User: The target is Stage II sporulation protein E from Actinomycetes, possibly a single domain of it: MTGAGPGQLLSWLNIVAHHLTGAVTATAVCALYDPDRRVLRWARAGHLPPVVVRGAEASPLPLVKGLLLGAVPEAVYEEAEVQFAPDDTLLMYTDGLIERRDRSVEESLTHLLTTARSAPKTLDQQLDRLLTYSRSDTDDDTCIVGIRVA

The starting minibinder, our first working design, is: MRRRRRREYRVGGLRVRIDEDEDPDLPALVALHPPPKPVEIEINVSRLRPGADEIVIRSRRGGLRIRIVPDPDSDRPRAEIEELPEIPPPQ

This is the structural model for those sequences.
Amino acid sequence: MTGAGPGQLLSWLNIVAHHLTGAVTATAVCALYDPDRRVLRWARAGHLPPVVVRGAEASPLPLVKGLLLGAVPEAVYEEAEVQFAPDDTLLMYTDGLIERRDRSVEESLTHLLTTARSAPKTLDQQLDRLLTYSRSDTDDDTCIVGIRVA
Amino acid sequence: MRRRRRREYRVGGLRVRIDEDEDPDLPALVALHPPPKPVEIEINVSRLRPGADEIVIRSRRGGLRIRIVPDPDSDRPRAEIEELPEIPPPQ
Repeated sequence: MTGAGPGQLLSWLNIVAHHLTGAVTATAVCALYDPDRRVLRWARAGHLPPVVVRGAEASPLPLVKGLLLGAVPEAVYEEAEVQFAPDDTLLMYTDGLIERRDRSVEESLTHLLTTARSAPKTLDQQLDRLLTYSRSDTDDDTCIVGIRVA
Repeated sequence: MRRRRRREYRVGGLRVRIDEDEDPDLPALVALHPPPKPVEIEINVSRLRPGADEIVIRSRRGGLRIRIVPDPDSDRPRAEIEELPEIPPPQ
């Protein structure tokens, strides 16, 4: 509703997940984008932060607090804002892109960032490269969402 | 019209929902992991404007490209969705 942000939405989802029969845990990233201001408000639950690509730079968004959904009913989901410039790319990804048996999460994220700093002209080309060079263990759960800001 | 403009797709093992309803502050992405499968993605594009902003959802099994374009039959823009082909597996 008006005024509900990504953090409050994740808080609601956390309560729902905690009370479901069979007690399910899950990861999530929730974001709201204001195209007039080019500002993203975002929060996470147990998931690694999105990545911003700007020119030849790629970096994850700051690590804000947010526990796995369903684990702790009173968990707090911290919101953050990030200001975009034209031609910035936001990358969000499923855990399958990062989780590998032969690498740590830190090594996989470093590889992702290094690949993202190669700047193909189109968003499609950039995402295809990231998927090709990620060498993930499973293709079914591996997905990238890219948003190119104009 | 009161009918929601919502489309659902499968991209590999992922369920993707694109929502065009005029609704404030819906989340751009919700991914659930681990089970149940499939992983679900929901994107609401109702506040986006026609222009160069571009959204791509990509996996090796396919993908979607979403652009916001003017709708000649409405005073609201519409989402133009193109399905993308599989990326061949590496050797």

Where does it sit?

Model: Binder Glu54, Val56 and Arg58 pair through their backbones with the target strand running from Ile144 to Arg148. Their side chains reach a target helix bearing Leu123, Leu127 and Leu131 alongside the acidic Asp124 and Asp128. Binder loops touch target Thr27, Pro35 and the acidic stretch around Asp140. Every structure here, like every gain, loss or tie in binding, is a computational estimate rather than a measurement.

User: Would the Arg58Val mutation hurt the binder's grip on the target?

Model: Yes, it is predicted to weaken binding, so Arg58 stays. Valine keeps the backbone hydrogen bond to target Ile144 and the contact with Leu127, but loses Leu131 and the salt bridge to Asp128. Arginine's length and positive tip probably suit this partly greasy, partly acidic helix.

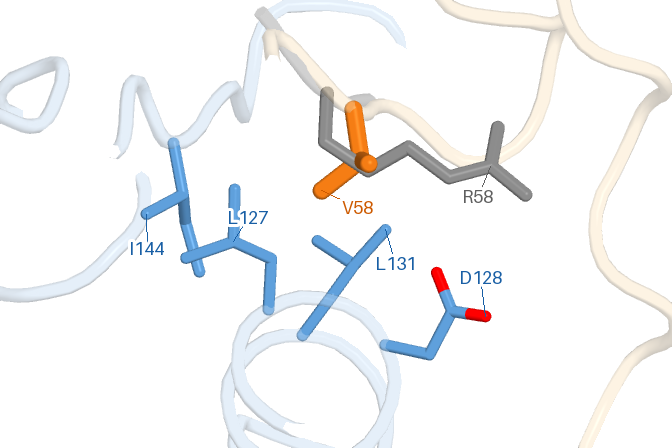
Arg58Val, with the old side chain gray, the new one orange, and target Leu127, Asp128, Leu131 and Ile144 blue. Only one of the repeated predictions is pictured each time, with dashes for its possible hydrogen bonds; the discussion ignores those that don't recur across predictions.

User: Can you tell me whether Leu29Phe makes this a weaker binder?

Model: Not weaker, just about equivalent in the predictions, so it is not adopted. Leucine grazes target Cys30 and Met92, while phenylalanine rests against Cys30. Elsewhere, binder Leu14 loses contact with target Asp141.

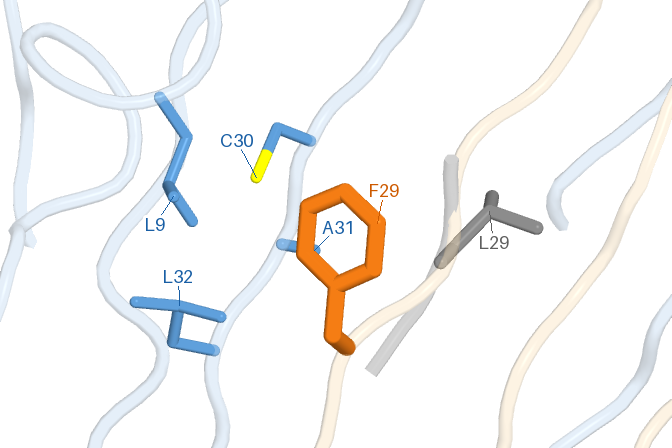
Leu29Phe near target Leu9, Cys30, Ala31 and Leu32, with the old binder overlaid on the new pose.

User: Explain briefly how Arg58Glu changes binding.

Model: It erodes predicted binding and is dropped. Glutamate retains the backbone bond and the contacts with target Leu127 and Leu131, but puts a negative charge beside Asp128. Binder Leu14 and Arg49 also lose contacts. Both replacements of Arg58 remove its salt bridge, which suggests that charge pairing matters here.

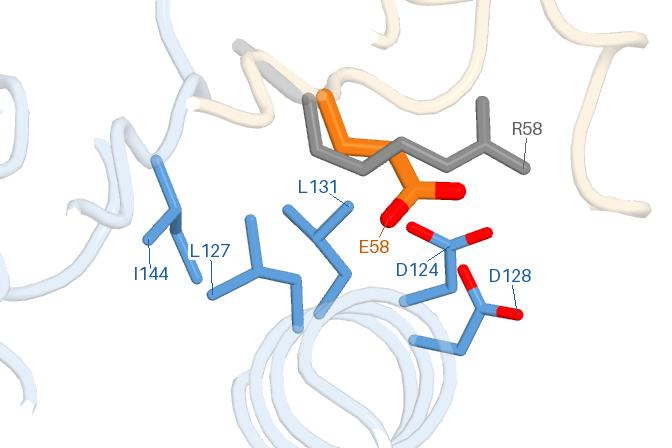
Arg58Glu beside target Asp124, Leu127, Asp128, Leu131 and Ile144.

User: Would His33Asn be worth keeping?

Model: Not especially; computed binding barely changes, and histidine stays. Both residues make a backbone hydrogen bond from this loop to target Thr27. Asparagine adds a hydrogen bond to target Asp95, with no evident benefit.

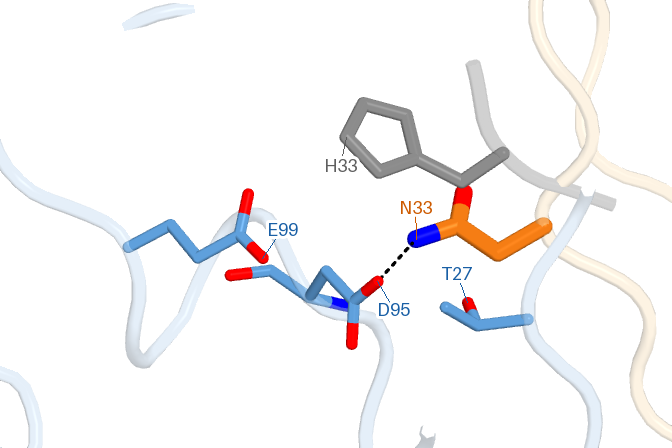
His33Asn with target Thr27, Asp95 and Glu99.

User: Would Ile57Tyr loosen the binder's hold?

Model: Yes, it is expected to, so isoleucine remains. Either side chain lies against target Val145. Binder Arg47 and Ser59 gain contacts while Leu14 and Arg49 lose some, which leaves the decline unexplained. The larger ring may fit poorly between the paired strands and their neighbors.

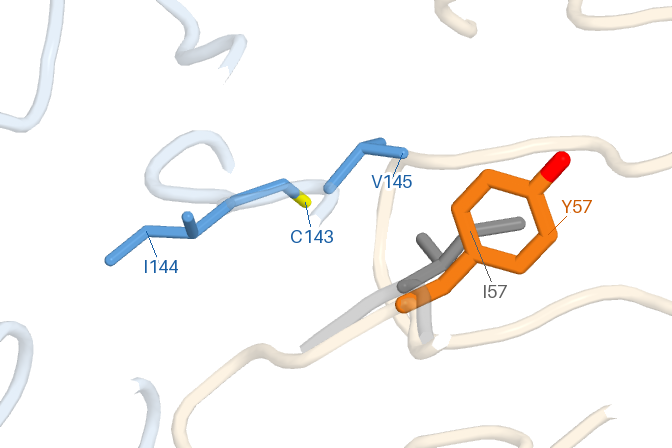
Ile57Tyr beside target Cys143, Ile144 and Val145.

User: Do Leu29Val and Arg60Tyr together make a weaker binder?

Model: No, a comparable one by prediction, and neither is kept. Binder Val29 reaches target Ile147. Tyrosine gives up arginine's salt bridge to target Asp139, holds on to Leu131, and adds Arg135 and Thr142. New hydrophobic contacts appear elsewhere, but binder Gly13 loses its backbone bond to target Asp140, so gains and losses may cancel.

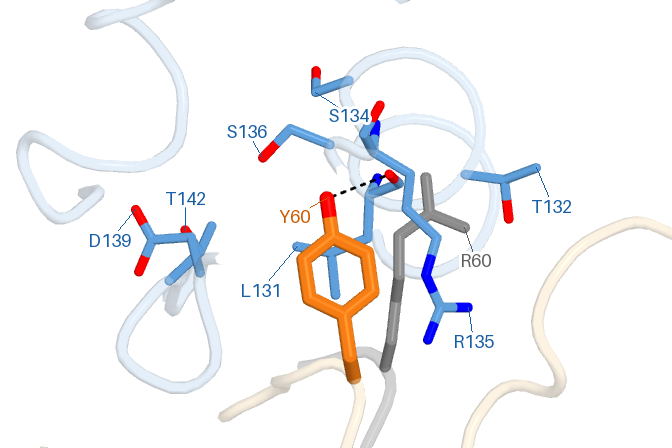
Arg60Tyr among target Leu131, Arg135, Asp139 and Thr142.

User: What does Val39Leu do?

Model: It leaves modelled binding as is, so valine stays. Valine only skims target Thr94 and Asp141, whereas the longer leucine settles against Thr94. Meanwhile, binder Leu14 and Arg49 lose their contacts with target Asp141 and Asp36, respectively.

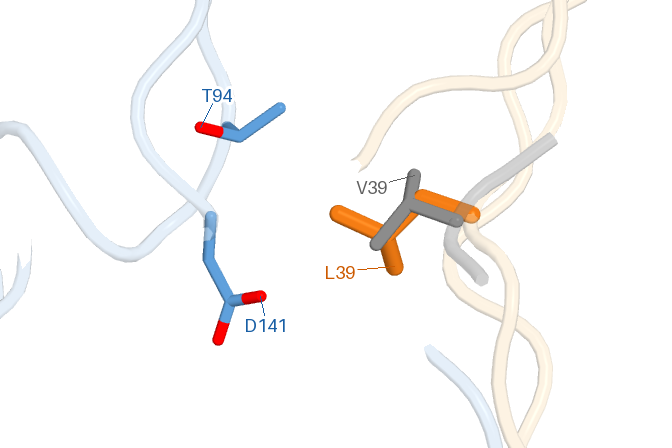
Val39Leu with target Thr94 and Asp141.

User: If Val56Met were adopted, would it earn its place?

Model: Not really; predicted binding hardly moves, and it is set aside. Methionine preserves the backbone bond to target Gly146 and the packing against Leu123 and Leu127, and also touches Asp124. Binder Ile87, however, loses contact with that same helix.

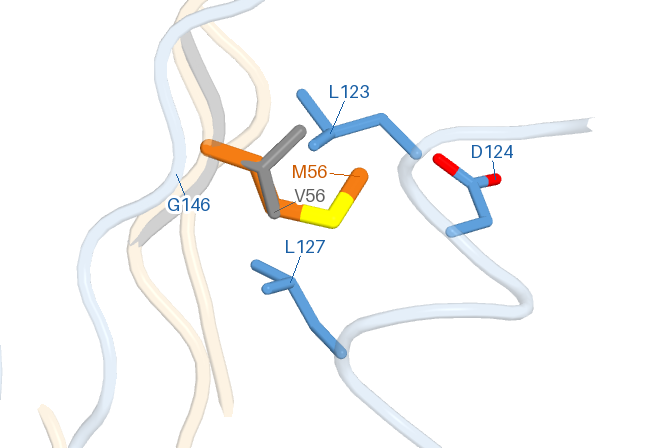
Val56Met beside target Leu123, Asp124, Leu127 and Gly146.

User: Would Arg47Lys hurt binding?

Model: No, binding is expected to hold steady, and the working design stands. Both positively charged side chains merely brush target Pro35. Binder Leu32, Pro34 and Val39 pick up contacts without shifting the outcome.

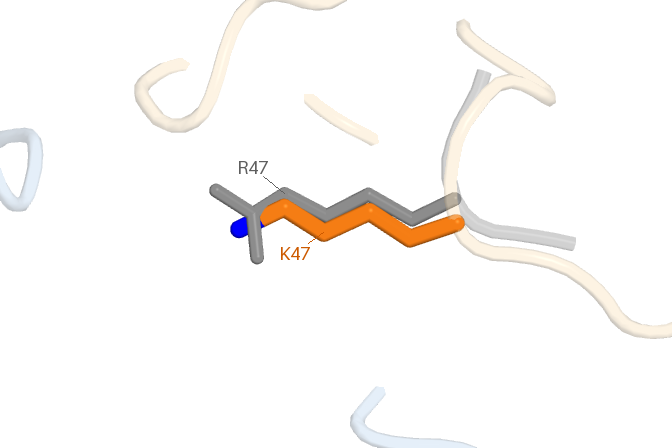
Arg47Lys, with no target residue near enough to draw.

User: I wonder whether Leu29His with Ile41Leu weakens the binder.

Model: It comes out about equal in the predictions, so neither is carried forward. Histidine lies against target Leu32, replacing light contacts with Cys30 and Met92. Binder Leu41 meets target Val145 more fully than isoleucine does, while binder Leu14 loses target Asp141.

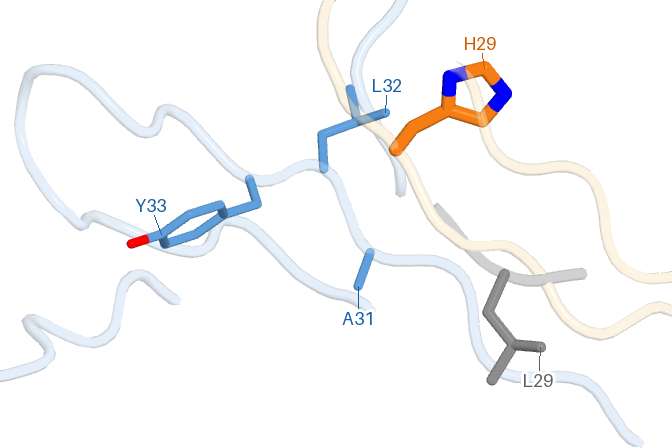
Leu29His near target Ala31, Leu32 and Tyr33, with the old binder overlaid on the new pose.

User: How do Pro27Val and Ala31Met together change binding?

Model: They boost predicted binding greatly, and both enter the working design. Where proline makes only glancing contact, binder Val27 forms a backbone hydrogen bond with target Ala31 and rests against Leu32 and Tyr33. Binder Ala31 scarcely reaches target Ala28, but methionine presses against both it and Leu13. Binder Val30 and Leu32 also gain backbone bonds to target Val29 and Thr27, so another stretch of strand pairs up.

Proline lacks a backbone NH, so replacing it plausibly frees the strand to pair, while methionine adds hydrophobic reach. This step cannot separate their contributions.

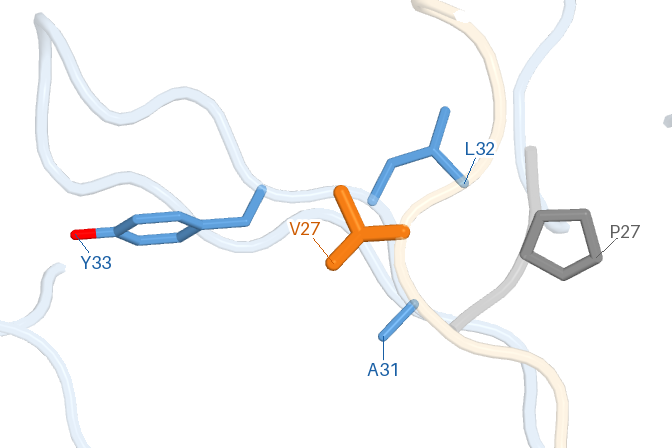
Pro27Val beside target Ala31, Leu32 and Tyr33, with the old binder overlaid on the new pose.

User: Would His33Arg plus Arg47Lys be worth adding to that design?

Model: Not especially; computed binding is much the same, so both are left out. Binder residue 33 now only grazes the target around Ala26, whichever side chain it has. Binder Arg47 now forms a salt bridge with target Asp34, which lysine loses at no apparent cost to the pair.

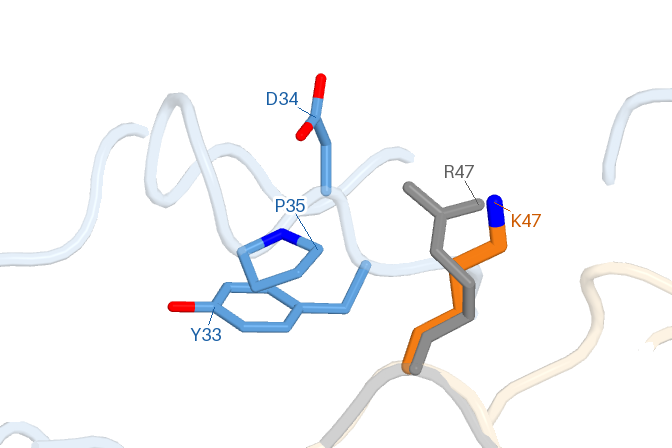
Arg47Lys with target Tyr33, Asp34 and Pro35.

User: Would Arg60Gln weaken the grip?

Model: No, predicted binding holds, though arginine stays. Glutamine loses the salt bridge to target Asp139 and the hydrogen bond to the backbone of Leu131, keeping only faint contacts. This loop's salt bridge seems more dispensable than that of binder Arg58.

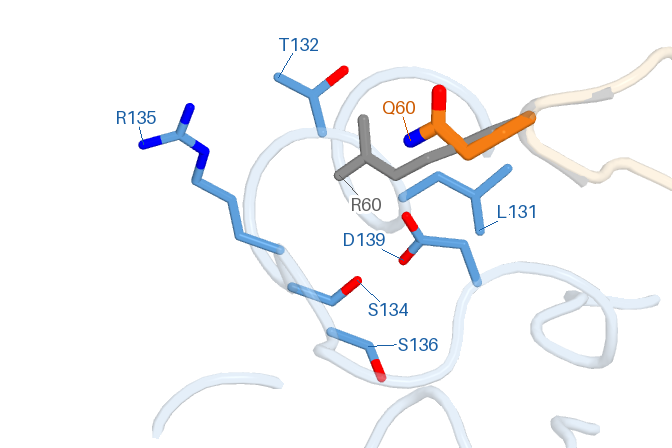
Arg60Gln near target Leu131, Thr132, Arg135 and Asp139.

User: Is the binder weaker with Leu14Val and Ile87Tyr?

Model: Not weaker, just similar as modelled, and neither is retained. Binder residue 14 shifts from target Cys143 to Asp141. Tyrosine keeps isoleucine's contact with target Asp128, adding Leu131 and a hydrogen bond to Thr132. Binder Val27, Val30 and Met31 lose contacts, perhaps offsetting that gain.

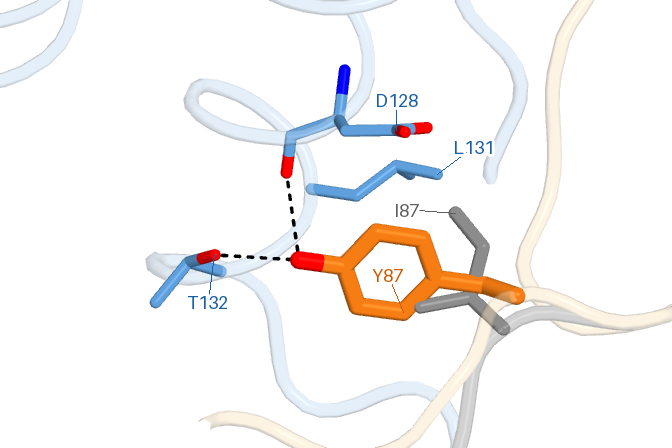
Ile87Tyr with target Asp128, Leu131 and Thr132.

User: Explain briefly what Leu29Pro does to binding.

Model: It lowers predicted binding and is discarded. Leucine now rests on target Cys30, whereas proline finds no lasting contact, and binder Val27 and Ala28 lose their backbone bonds to target Ala31. Phenylalanine, valine and histidine are tolerated here in the starting design, the latter two alongside other mutations, so the likely problem is proline disrupting the paired strand.

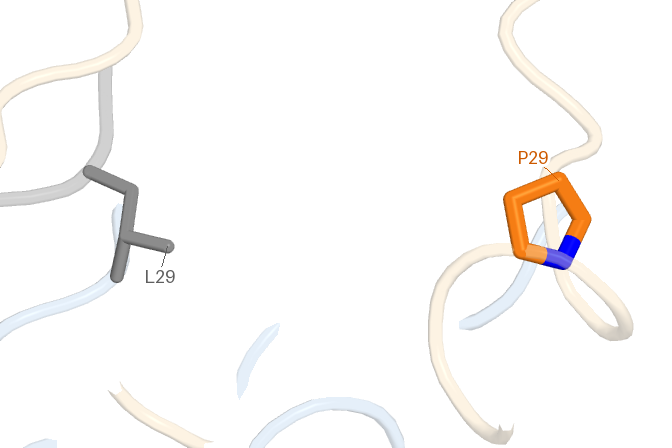
Leu29Pro, with the old binder overlaid on the new pose and no target residue near enough to draw.

User: Would Val30Met be worth keeping?

Model: Yes, predicted binding improves, and it joins the working design. Methionine keeps valine's backbone bond to target Val29 and its contact with Met92, then extends to Tyr93, Thr94 and Val145. Its long, flexible side chain probably fills space that valine cannot reach. Binder Leu26, Val27 and Leu48 gain contacts too, although binder Met31 loses target Ala28.

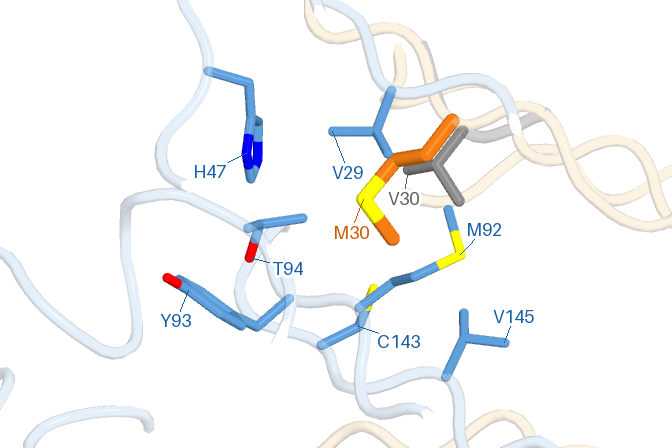
Val30Met among target Val29, Met92, Tyr93, Thr94 and Val145.

User: Would Leu32Gly hurt the binder's hold?

Model: No, binding is expected to stay level, and leucine remains. Glycine gives up the packing against target His47 and Thr94, and binder Arg47 loses its salt bridge to target Asp34. Backbone pairing with target Thr27 survives, with added hydrogen bonding, so the backbone may matter more here than the side chain.

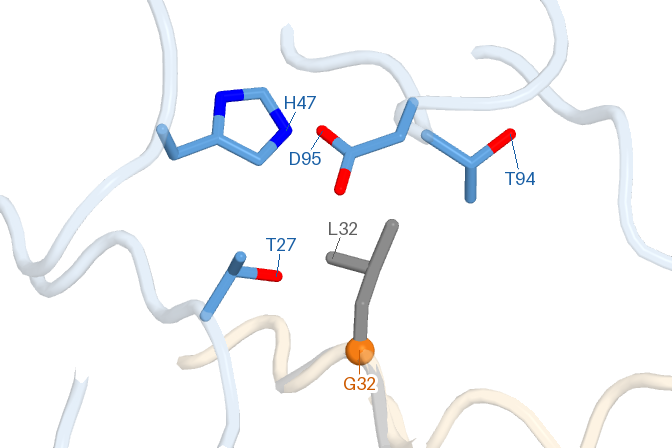
Leu32Gly with target Thr27, His47, Thr94 and Asp95.

User: Which design is best overall?

Model: The one carrying Pro27Val, Val30Met and Ala31Met. It is predicted to bind far better than the start, with a confidently modelled interface: MRRRRRREYRVGGLRVRIDEDEDPDLVALMMLHPPPKPVEIEINVSRLRPGADEIVIRSRRGGLRIRIVPDPDSDRPRAEIEELPEIPPPQ

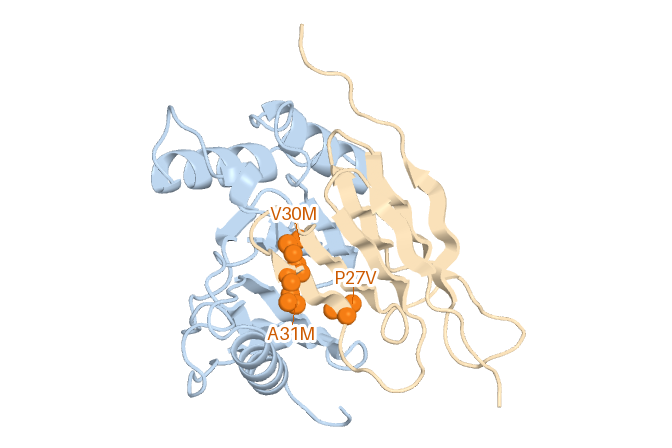
The whole final complex, with the target pale blue, the binder pale orange and side chains that differ from the start as orange spheres.

User: What does this target want from a binder?

Model: The predictions favor backbone pairing along two target strands: binder residues 27 to 32 against target Thr27 to Ala31, and binder residues 54 to 58 against target Ile144 to Arg148.

On the first binder strand, they favor Val27 and Met31 as a pair, plus a long hydrophobic side chain at 30 reaching toward target Met92 and Val145. On the second, they favor valine or methionine at 56, isoleucine over tyrosine at 57, and arginine at 58, which covers target Leu127 and Leu131 while pairing with Asp128.

They disfavor proline within the first strand and a short or acidic residue at 58. Binder positions 32, 33, 47 and 60 tolerate the replacements tried, and an extra contact alone often brings no predicted gain.